The target is small ribosomal subunit protein cS23 from Euglena.

Target sequence: MKKELILKFLWLEKSIAVCLDQKVGDSITPLTEFFFWPQKDAWEEMKNFLESQSWITQSDSVNLLNNITEVINFWQERDTNVIDRKHISNLREKFPDIIVIGQ

Starting binder: QSEFEEILEELMQYENEVLRELLMEIKEYYGNPSGKGRIFQIIAVLINEFEDDEEVVKYLKKLQEVYREQQ

Modelled complex:
């Protein structure tokens, strides 16, 4: 049975939040609560969680954290004068394995 | 069907995409002990996002109260 680690983001007006799910076959298990940015340091909170999980490889942790950095940067650099659909479409093209809700 | 689920279905009748997406997220984790924190967080987010809609906030606060009592 294949295991997948899936990032899920809440794209909000004043914040972006991230959580981690584990998918095993058809089952989805939430691993974390939502970590919020910029009111809190979501990147550091996820890093601390990943380091606490001995079964998650360092390679997977680095990839997840890099993806979080890039999505947060996309959210922070959002131009209120640009159509959000184009911005999200570019994000989905670059990161097809993440889930974005809200917006 | 529980009181939580009845309120959730009532909220689903509103024609708002953001509301429906987040309510579907709640529904996905409802009944999963590991999803408890996320459900509380999503309800709080919705109350903030819909603060100007008194009727929606009333239902969201009831949803929050009912969920809290189940825990």
């Amino acid at each position: 049975m294949k295991k997948e680690l899936i990032l899920k983001f809440l794209w909000l007006e004043k914040s972006i939040a991230v959580c981690l799910d584990q998918k095993v076959g058809d089952s989805i298990t939430p691993l974390t609560e939502f970590f919020f940015w910029p009111q809190k340091d979501a990147w550091e909170e996820m890093k601390n969680f990943l380091e606490s999980q001995s079964w998650i490889t360092q390679s997977d942790s680095v990839n997840l954290l890099n993806n979080i950095t890039e999505v947060i940067n996309f959210w922070q650099e959002r131009d209120t004068n640009v159509i959000d659909r184009k911005h999200i479409s570019n994000l989905r093209e670059k990161f097809p394995d993440i889930i974005v809700i809200g917006q | 069907q529980s009181e939580f689920e009845e309120i959730l279905e009532e909220l689903m009748q509103y024609e708002n995409e953001v509301l429906r997406e987040l309510l579907m997220e709640i529904k996905e984790y409802y009944g999963n002990p590991s999803g408890k924190g996320r459900i509380f967080q999503i309800i709080a987010v919705l109350i903030n996002e819909f603060e100007d809609d008194e009727e929606v906030v009333k239902y969201l606060k009831k949803l929050q109260e009912v969920y809290r009592e189940q825990q």

All structures here are computed, and every effect on binding is inferred from scoring those models rather than measured.

## Mutant 1

The binder changes are Leu22→Lys and Glu28→Asp, both in helix 2. Leu22 rests against the target's Ile101, and Glu28 forms a salt bridge with its Lys8.

The pair is predicted to be harmful and is dropped. The binder docks differently, with Lys22 pairing with target Asp41 and Glu44 and Asp28 finding no steady partner. A charge at 22 may suit the greasy Ile101 poorly.

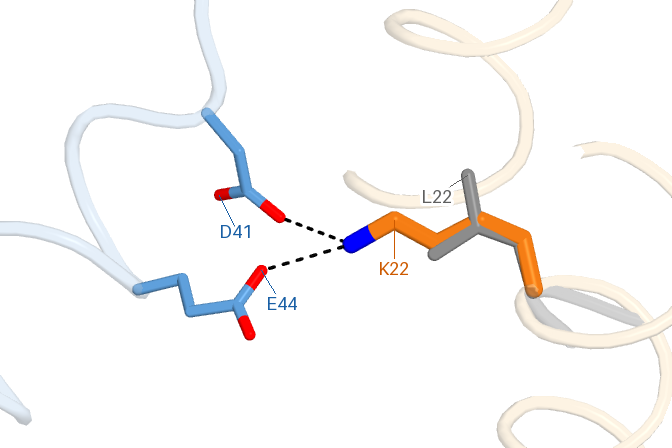
Leu22→Lys with target Asp41 and Glu44, the old binder overlaid on the new pose (old side chain gray, new orange, target blue). Here and below, any dashes link polar atoms that lie close in one sampled model; the description keeps to bonds found in a majority of the models.

## Mutant 2

Glu28→Val removes the acid facing target Lys8. Gln41→Trp, in helix 3, replaces a residue that lies against target Phe34 and hydrogen-bonds to its backbone.

This mutant is inferior by the score, so the starting binder remains the working design. Trp41 meets target Phe36 and Val28 grazes target Ile28, which apparently cannot repay the lost polar bonds.

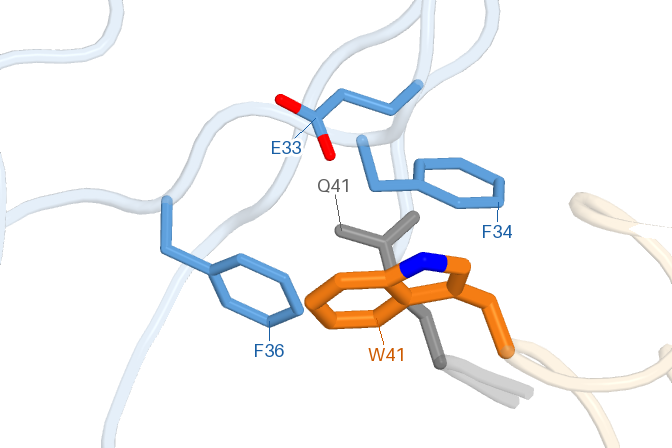
Gln41→Trp with target Glu33, Phe34 and Phe36.

## Mutant 3

Next come Tyr29→Phe and Ile42→Ala. Tyr29 hydrogen-bonds to the target's Lys8 and Asp21 and touches its Pro30, while Ile42 leans on target Phe34.

The changes are predicted to be harmless, but bring no gain and are not kept. Phe29 contacts target Ile28 and Pro30, and Ala42 has no lasting contact. Both the tyrosine hydroxyl and the bulk at 42 seem dispensable.

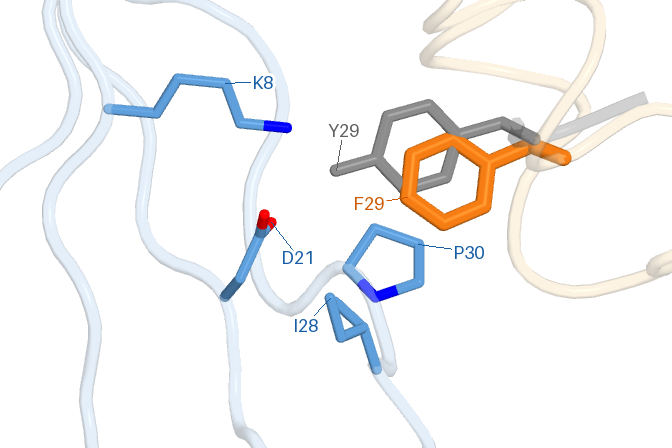
Tyr29→Phe with target Lys8, Asp21, Ile28 and Pro30.

## Mutant 4

Glu21→Asp shortens a residue bonded to the backbone of target Gly102. Arg38→Gln replaces one that touches the target's Cys19, Pro30 and Phe34, bonds to its Leu20 and Thr32 backbone, and pairs with its Asp21 close to its positive Lys8.

Together they are expected to help, and this becomes the working design. Gln38 retains the Pro30, Phe34 and Thr32 contacts, while binder Asp21 only brushes target Ile101 and Gly102. Relief of repulsion from Lys8 is a plausible reason, though neither change is tested alone.

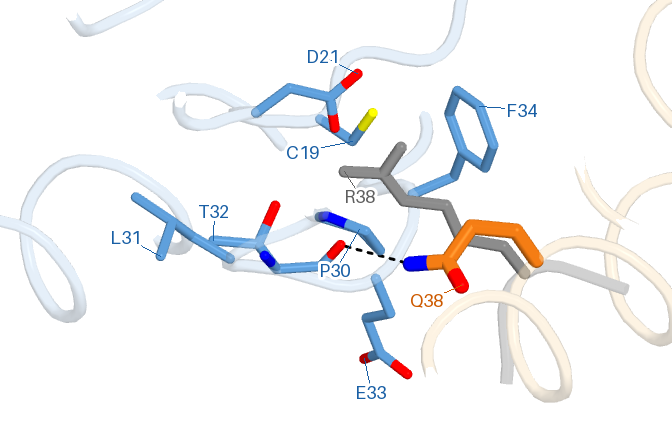
Arg38→Gln with target Cys19, Asp21, Pro30, Thr32 and Phe34.

## Mutant 5

Leu22→Val shrinks a binder side chain that now sits against target Leu12.

By the score this mutant is far superior, and it is carried forward. Val22 only skims target Leu12 and Ile101, but binder Asn48 and Glu49 gain hydrogen bonds to target Lys14 and Ser15, and binder Tyr29 reaches target Phe34. A smaller hydrophobic residue probably lets the helices settle better.

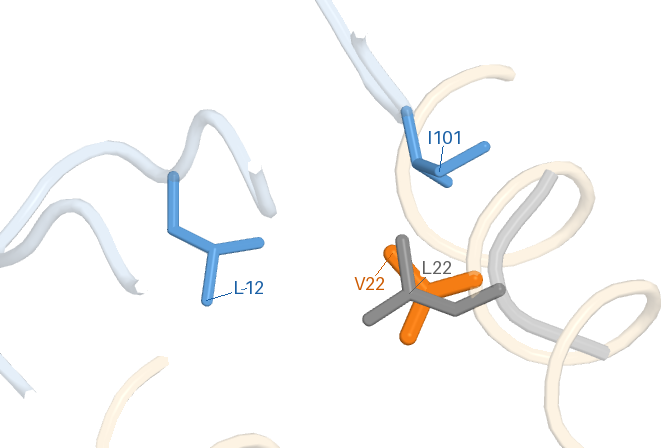
Leu22→Val with target Leu12 and Ile101.

## Mutant 6

This mutant combines Glu25→Asn and Gln41→Pro. Glu25 lies along target Lys8 and Ile101, forming a salt bridge with the lysine. Gln41 bonds to the backbone of target Phe34 and touches Phe34 and Phe36.

The combination is expected to hurt badly and is discarded. Asn25 keeps only Ile101, and Pro41 hardly reaches Phe36. Two polar links are gone, and proline may also distort helix 3.

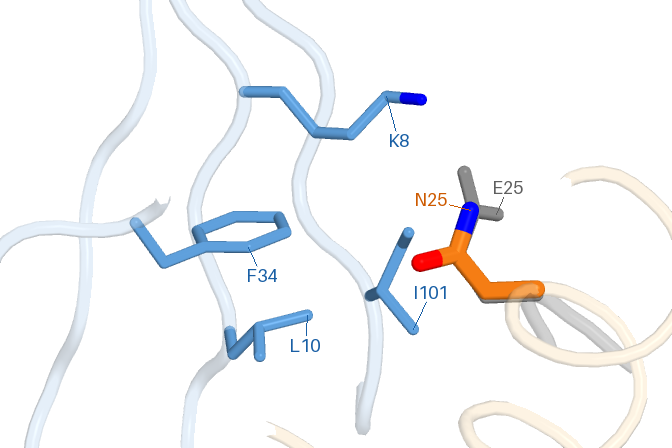
Glu25→Asn with target Lys8, Leu10, Phe34 and Ile101.

## Mutant 7

Tyr29→Ile replaces a residue that hydrogen-bonds to target Lys8 and contacts target Phe34. Ser34→Lys alters a loop residue just within reach of target Pro30.

The score is about level, and the working design stands. Ile29 only grazes Lys8, while Lys34 lies against target Thr29. Position 29 evidently can do without a ring.

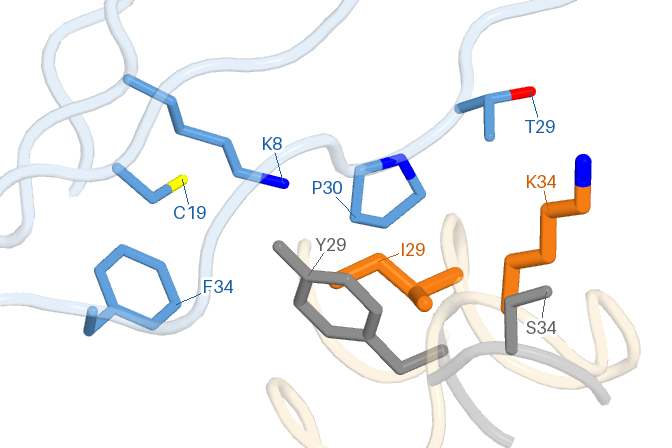
Tyr29→Ile and Ser34→Lys with target Lys8, Thr29, Pro30 and Phe34.

## Mutant 8

Glu25→Arg and Tyr29→Trp replace two binder partners of target Lys8, one linked by a salt bridge and one by a hydrogen bond.

The pair is predicted to be very harmful and is rejected. The pose shifts: Arg25 pairs with target Asp21 near Lys8, and Trp29 meets target Thr32 and Glu33. Arg25 seems to crowd out binder Gln38, which loses its hold on target Thr32 and Phe34.

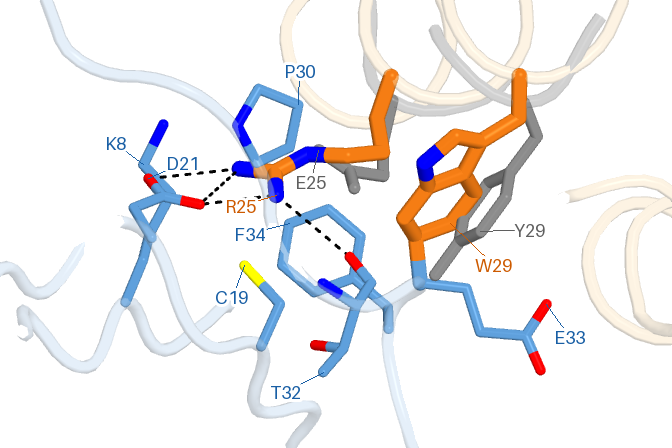
Glu25→Arg and Tyr29→Trp with target Lys8, Asp21, Thr32 and Glu33, the old binder overlaid on the new pose.

## Mutant 9

Asn32→Met changes a binder loop residue in faint contact with target Ile28 and Pro30.

It is predicted to be harmless, no more, and is not adopted. Met32 settles against Pro30, a contact that seems to add little.

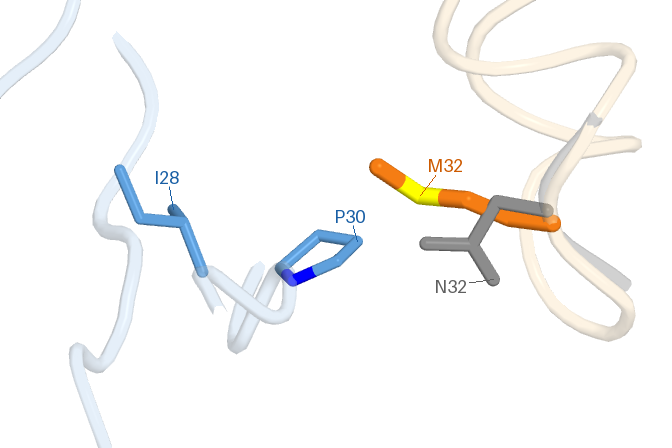
Asn32→Met with target Ile28 and Pro30.

## Mutant 10

Glu25→Trp removes the acid paired with target Lys8. Glu49→Asp shortens a helix 3 residue that touches the target's Leu12 and Lys14 and hydrogen-bonds to its Glu13–Ser15 backbone and to Ser15 itself.

The mutant is inferior by the score and is set aside. Trp25 covers Lys8 and Ile101 without a salt bridge, and Asp49 merely touches Lys14. Aspartate is probably too short for the loop's hydrogen bonds, though either change could be responsible.

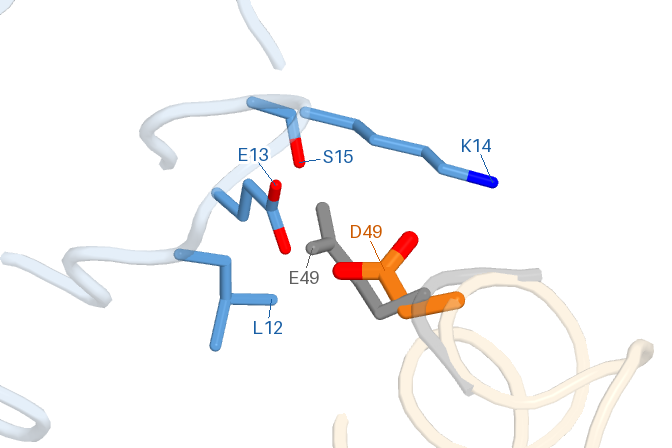
Glu49→Asp with target Leu12, Glu13, Lys14 and Ser15.

## Mutant 11

Here Glu25→Arg is made alone, reversing the charge that faces target Lys8 beside Ile101.

This is expected to hurt severely and is not kept. The complex can no longer be modelled with confidence. Repulsion from Lys8 is the likely cause, and this change alone could account for mutant 8.

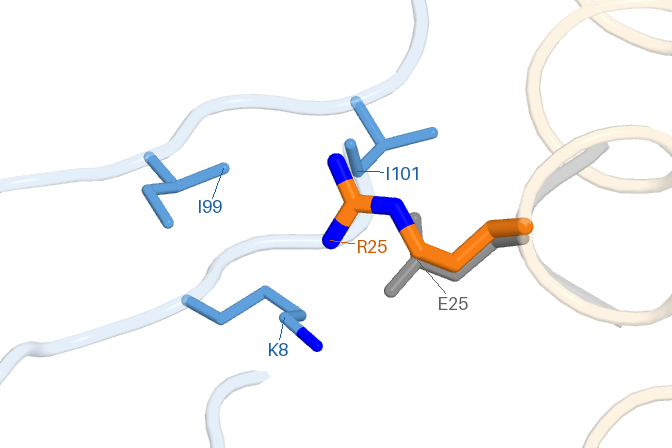
Glu25→Arg with target Lys8, Ile99 and Ile101, overlaid on the working design's pose.

## Mutant 12

The binder changes are Asp21→Thr and Tyr29→Glu. Asp21 lightly touches target Ile101 and Gly102, while Tyr29 contacts target Lys8 and Phe34.

Far inferior by the score, this mutant is dropped. In a shifted pose, Thr21 meets target Leu10 and Ile101, Glu29 has no stable partner, and binder Glu25 loses its packing against Lys8 and Ile101. The contacts do not reveal which change drives the shift.

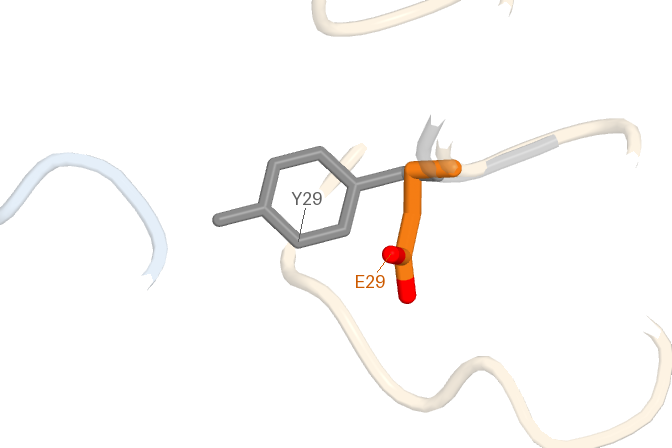
Tyr29→Glu, the old binder overlaid on the new pose, with no target residue near enough to draw.

## Mutant 13

Glu25→Gln neutralizes the partner of target Lys8, and Ile42→Val trims a residue resting on target Phe34.

These changes are predicted to be harmless, and the working design stays as it is. Gln25 hydrogen-bonds to Lys8, and Val42 touches target Leu10 and Phe34. A neutral side chain of the same reach can apparently stand in for glutamate.

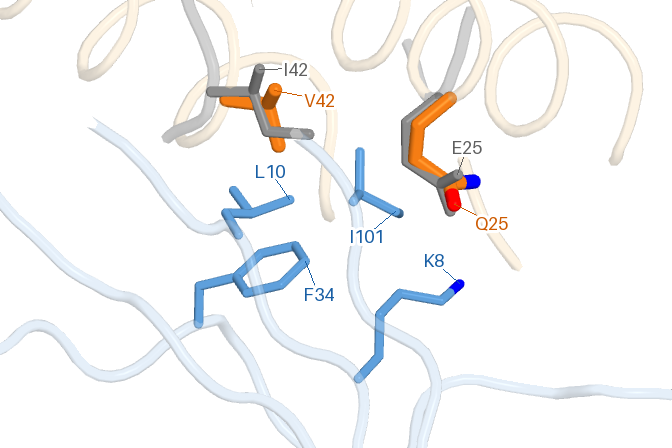
Glu25→Gln and Ile42→Val with target Lys8, Leu10, Phe34 and Ile101.

## Mutant 14

Val18→Thr gives a hydroxyl to a helix 2 residue touching target Gly102. Gly35→Phe adds a ring at a loop position with no steady target contact.

The pair is predicted to be helpful and enters the working design. Thr18 hydrogen-bonds to the Gly102 backbone, as does binder Asp21, and Phe35 covers target Ile28, Thr29 and Pro30. Either gain may offset binder Tyr29's lost contacts with target Lys8 and Phe34.

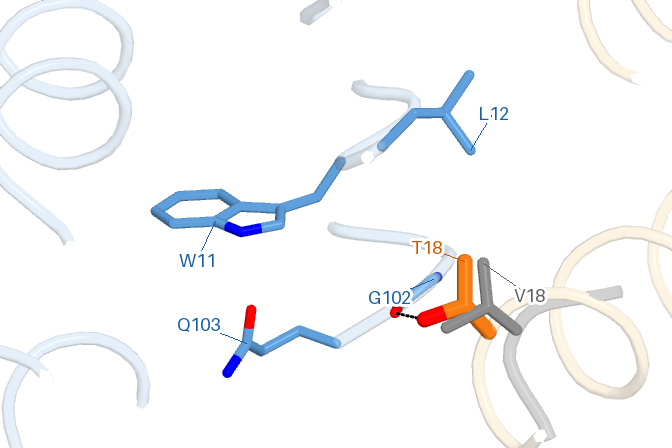
Val18→Thr with target Trp11, Leu12, Gly102 and Gln103.

## Mutant 15

Phe35→Leu replaces the ring lying on target Ile28–Pro30. Glu49→Lys reverses the charge of the residue hydrogen-bonded to the target's Glu13–Ser15 loop.

The changes are expected to hurt greatly and are discarded. No reliable pose emerges. Lysine cannot accept glutamate's hydrogen bonds and may repel target Lys14, but Leu35 could share the blame.

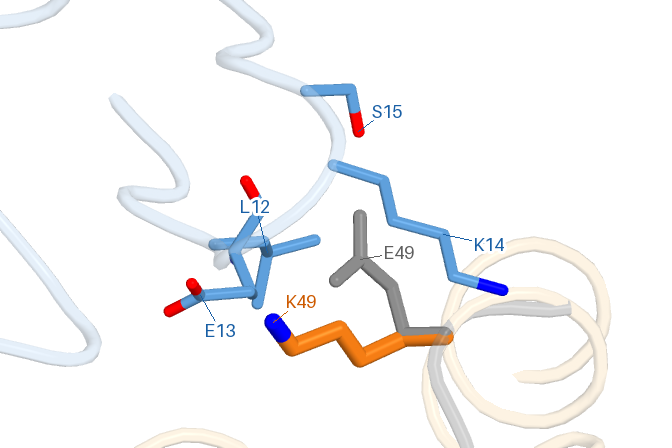
Glu49→Lys with target Leu12, Glu13, Lys14 and Ser15, overlaid on the working design's pose.

## Mutant 16

Glu25→Val removes the salt bridge to target Lys8. Gln38→Thr shortens a residue that now hydrogen-bonds to the target's Lys8, Asp21 and Thr32 backbone and touches its Phe34.

The prediction is that this is strongly harmful, so it is not kept. Val25 retains only target Ile101, and Thr38 only Phe34. Both are probably too short to reach Lys8.

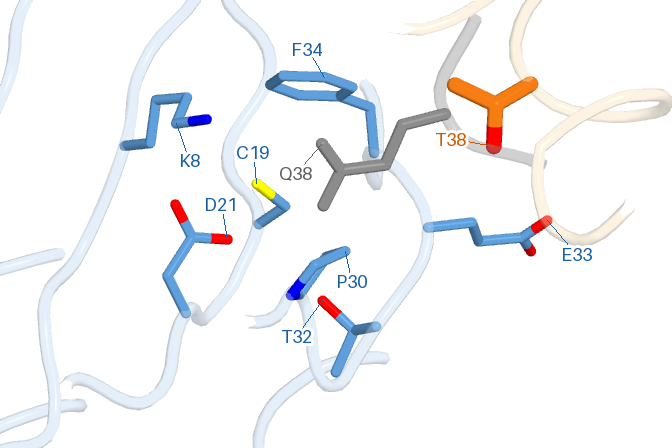
Gln38→Thr with target Lys8, Asp21, Thr32 and Phe34.

## What the target wants

The best design is mutant 14, which carries Val18→Thr, Glu21→Asp, Leu22→Val, Gly35→Phe and Arg38→Gln. It is far superior to the start by the score, with a confidently predicted interface.

Final binder: QSEFEEILEELMQYENETLRDVLMEIKEYYGNPSFKGQIFQIIAVLINEFEDDEEVVKYLKKLQEVYREQQ

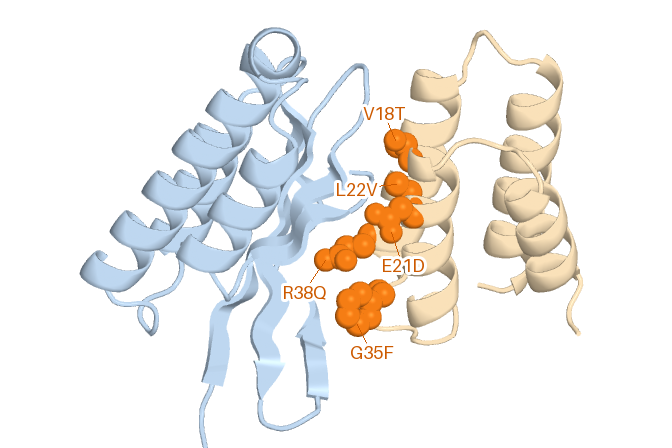
The final complex, target pale blue and binder pale orange, with side chains that differ from the start as orange spheres.

The predictions favor long polar side chains around target Lys8: glutamate or glutamine at binder position 25, and glutamine at 38. They also favor contact with exposed target backbone, through binder Thr18 and Asp21 at Gly102, Gln41 at Phe34, and Glu49 at the Glu13–Ser15 loop. Nonpolar contact comes from the binder's small Val22 by target Ile101, its Phe35 over target Ile28–Pro30, and its Val45 on target Leu12 and Phe36. Binder positions 32, 34 and 42 appear tolerant, and 29 accepts phenylalanine or isoleucine.

The clearest thing to avoid is a positive charge at binder position 25. Judging from paired changes, the predictions also disfavor lysine at 22, glutamate at 29, proline or tryptophan at 41, lysine at 49, and shortened side chains at 25, 38 or 49.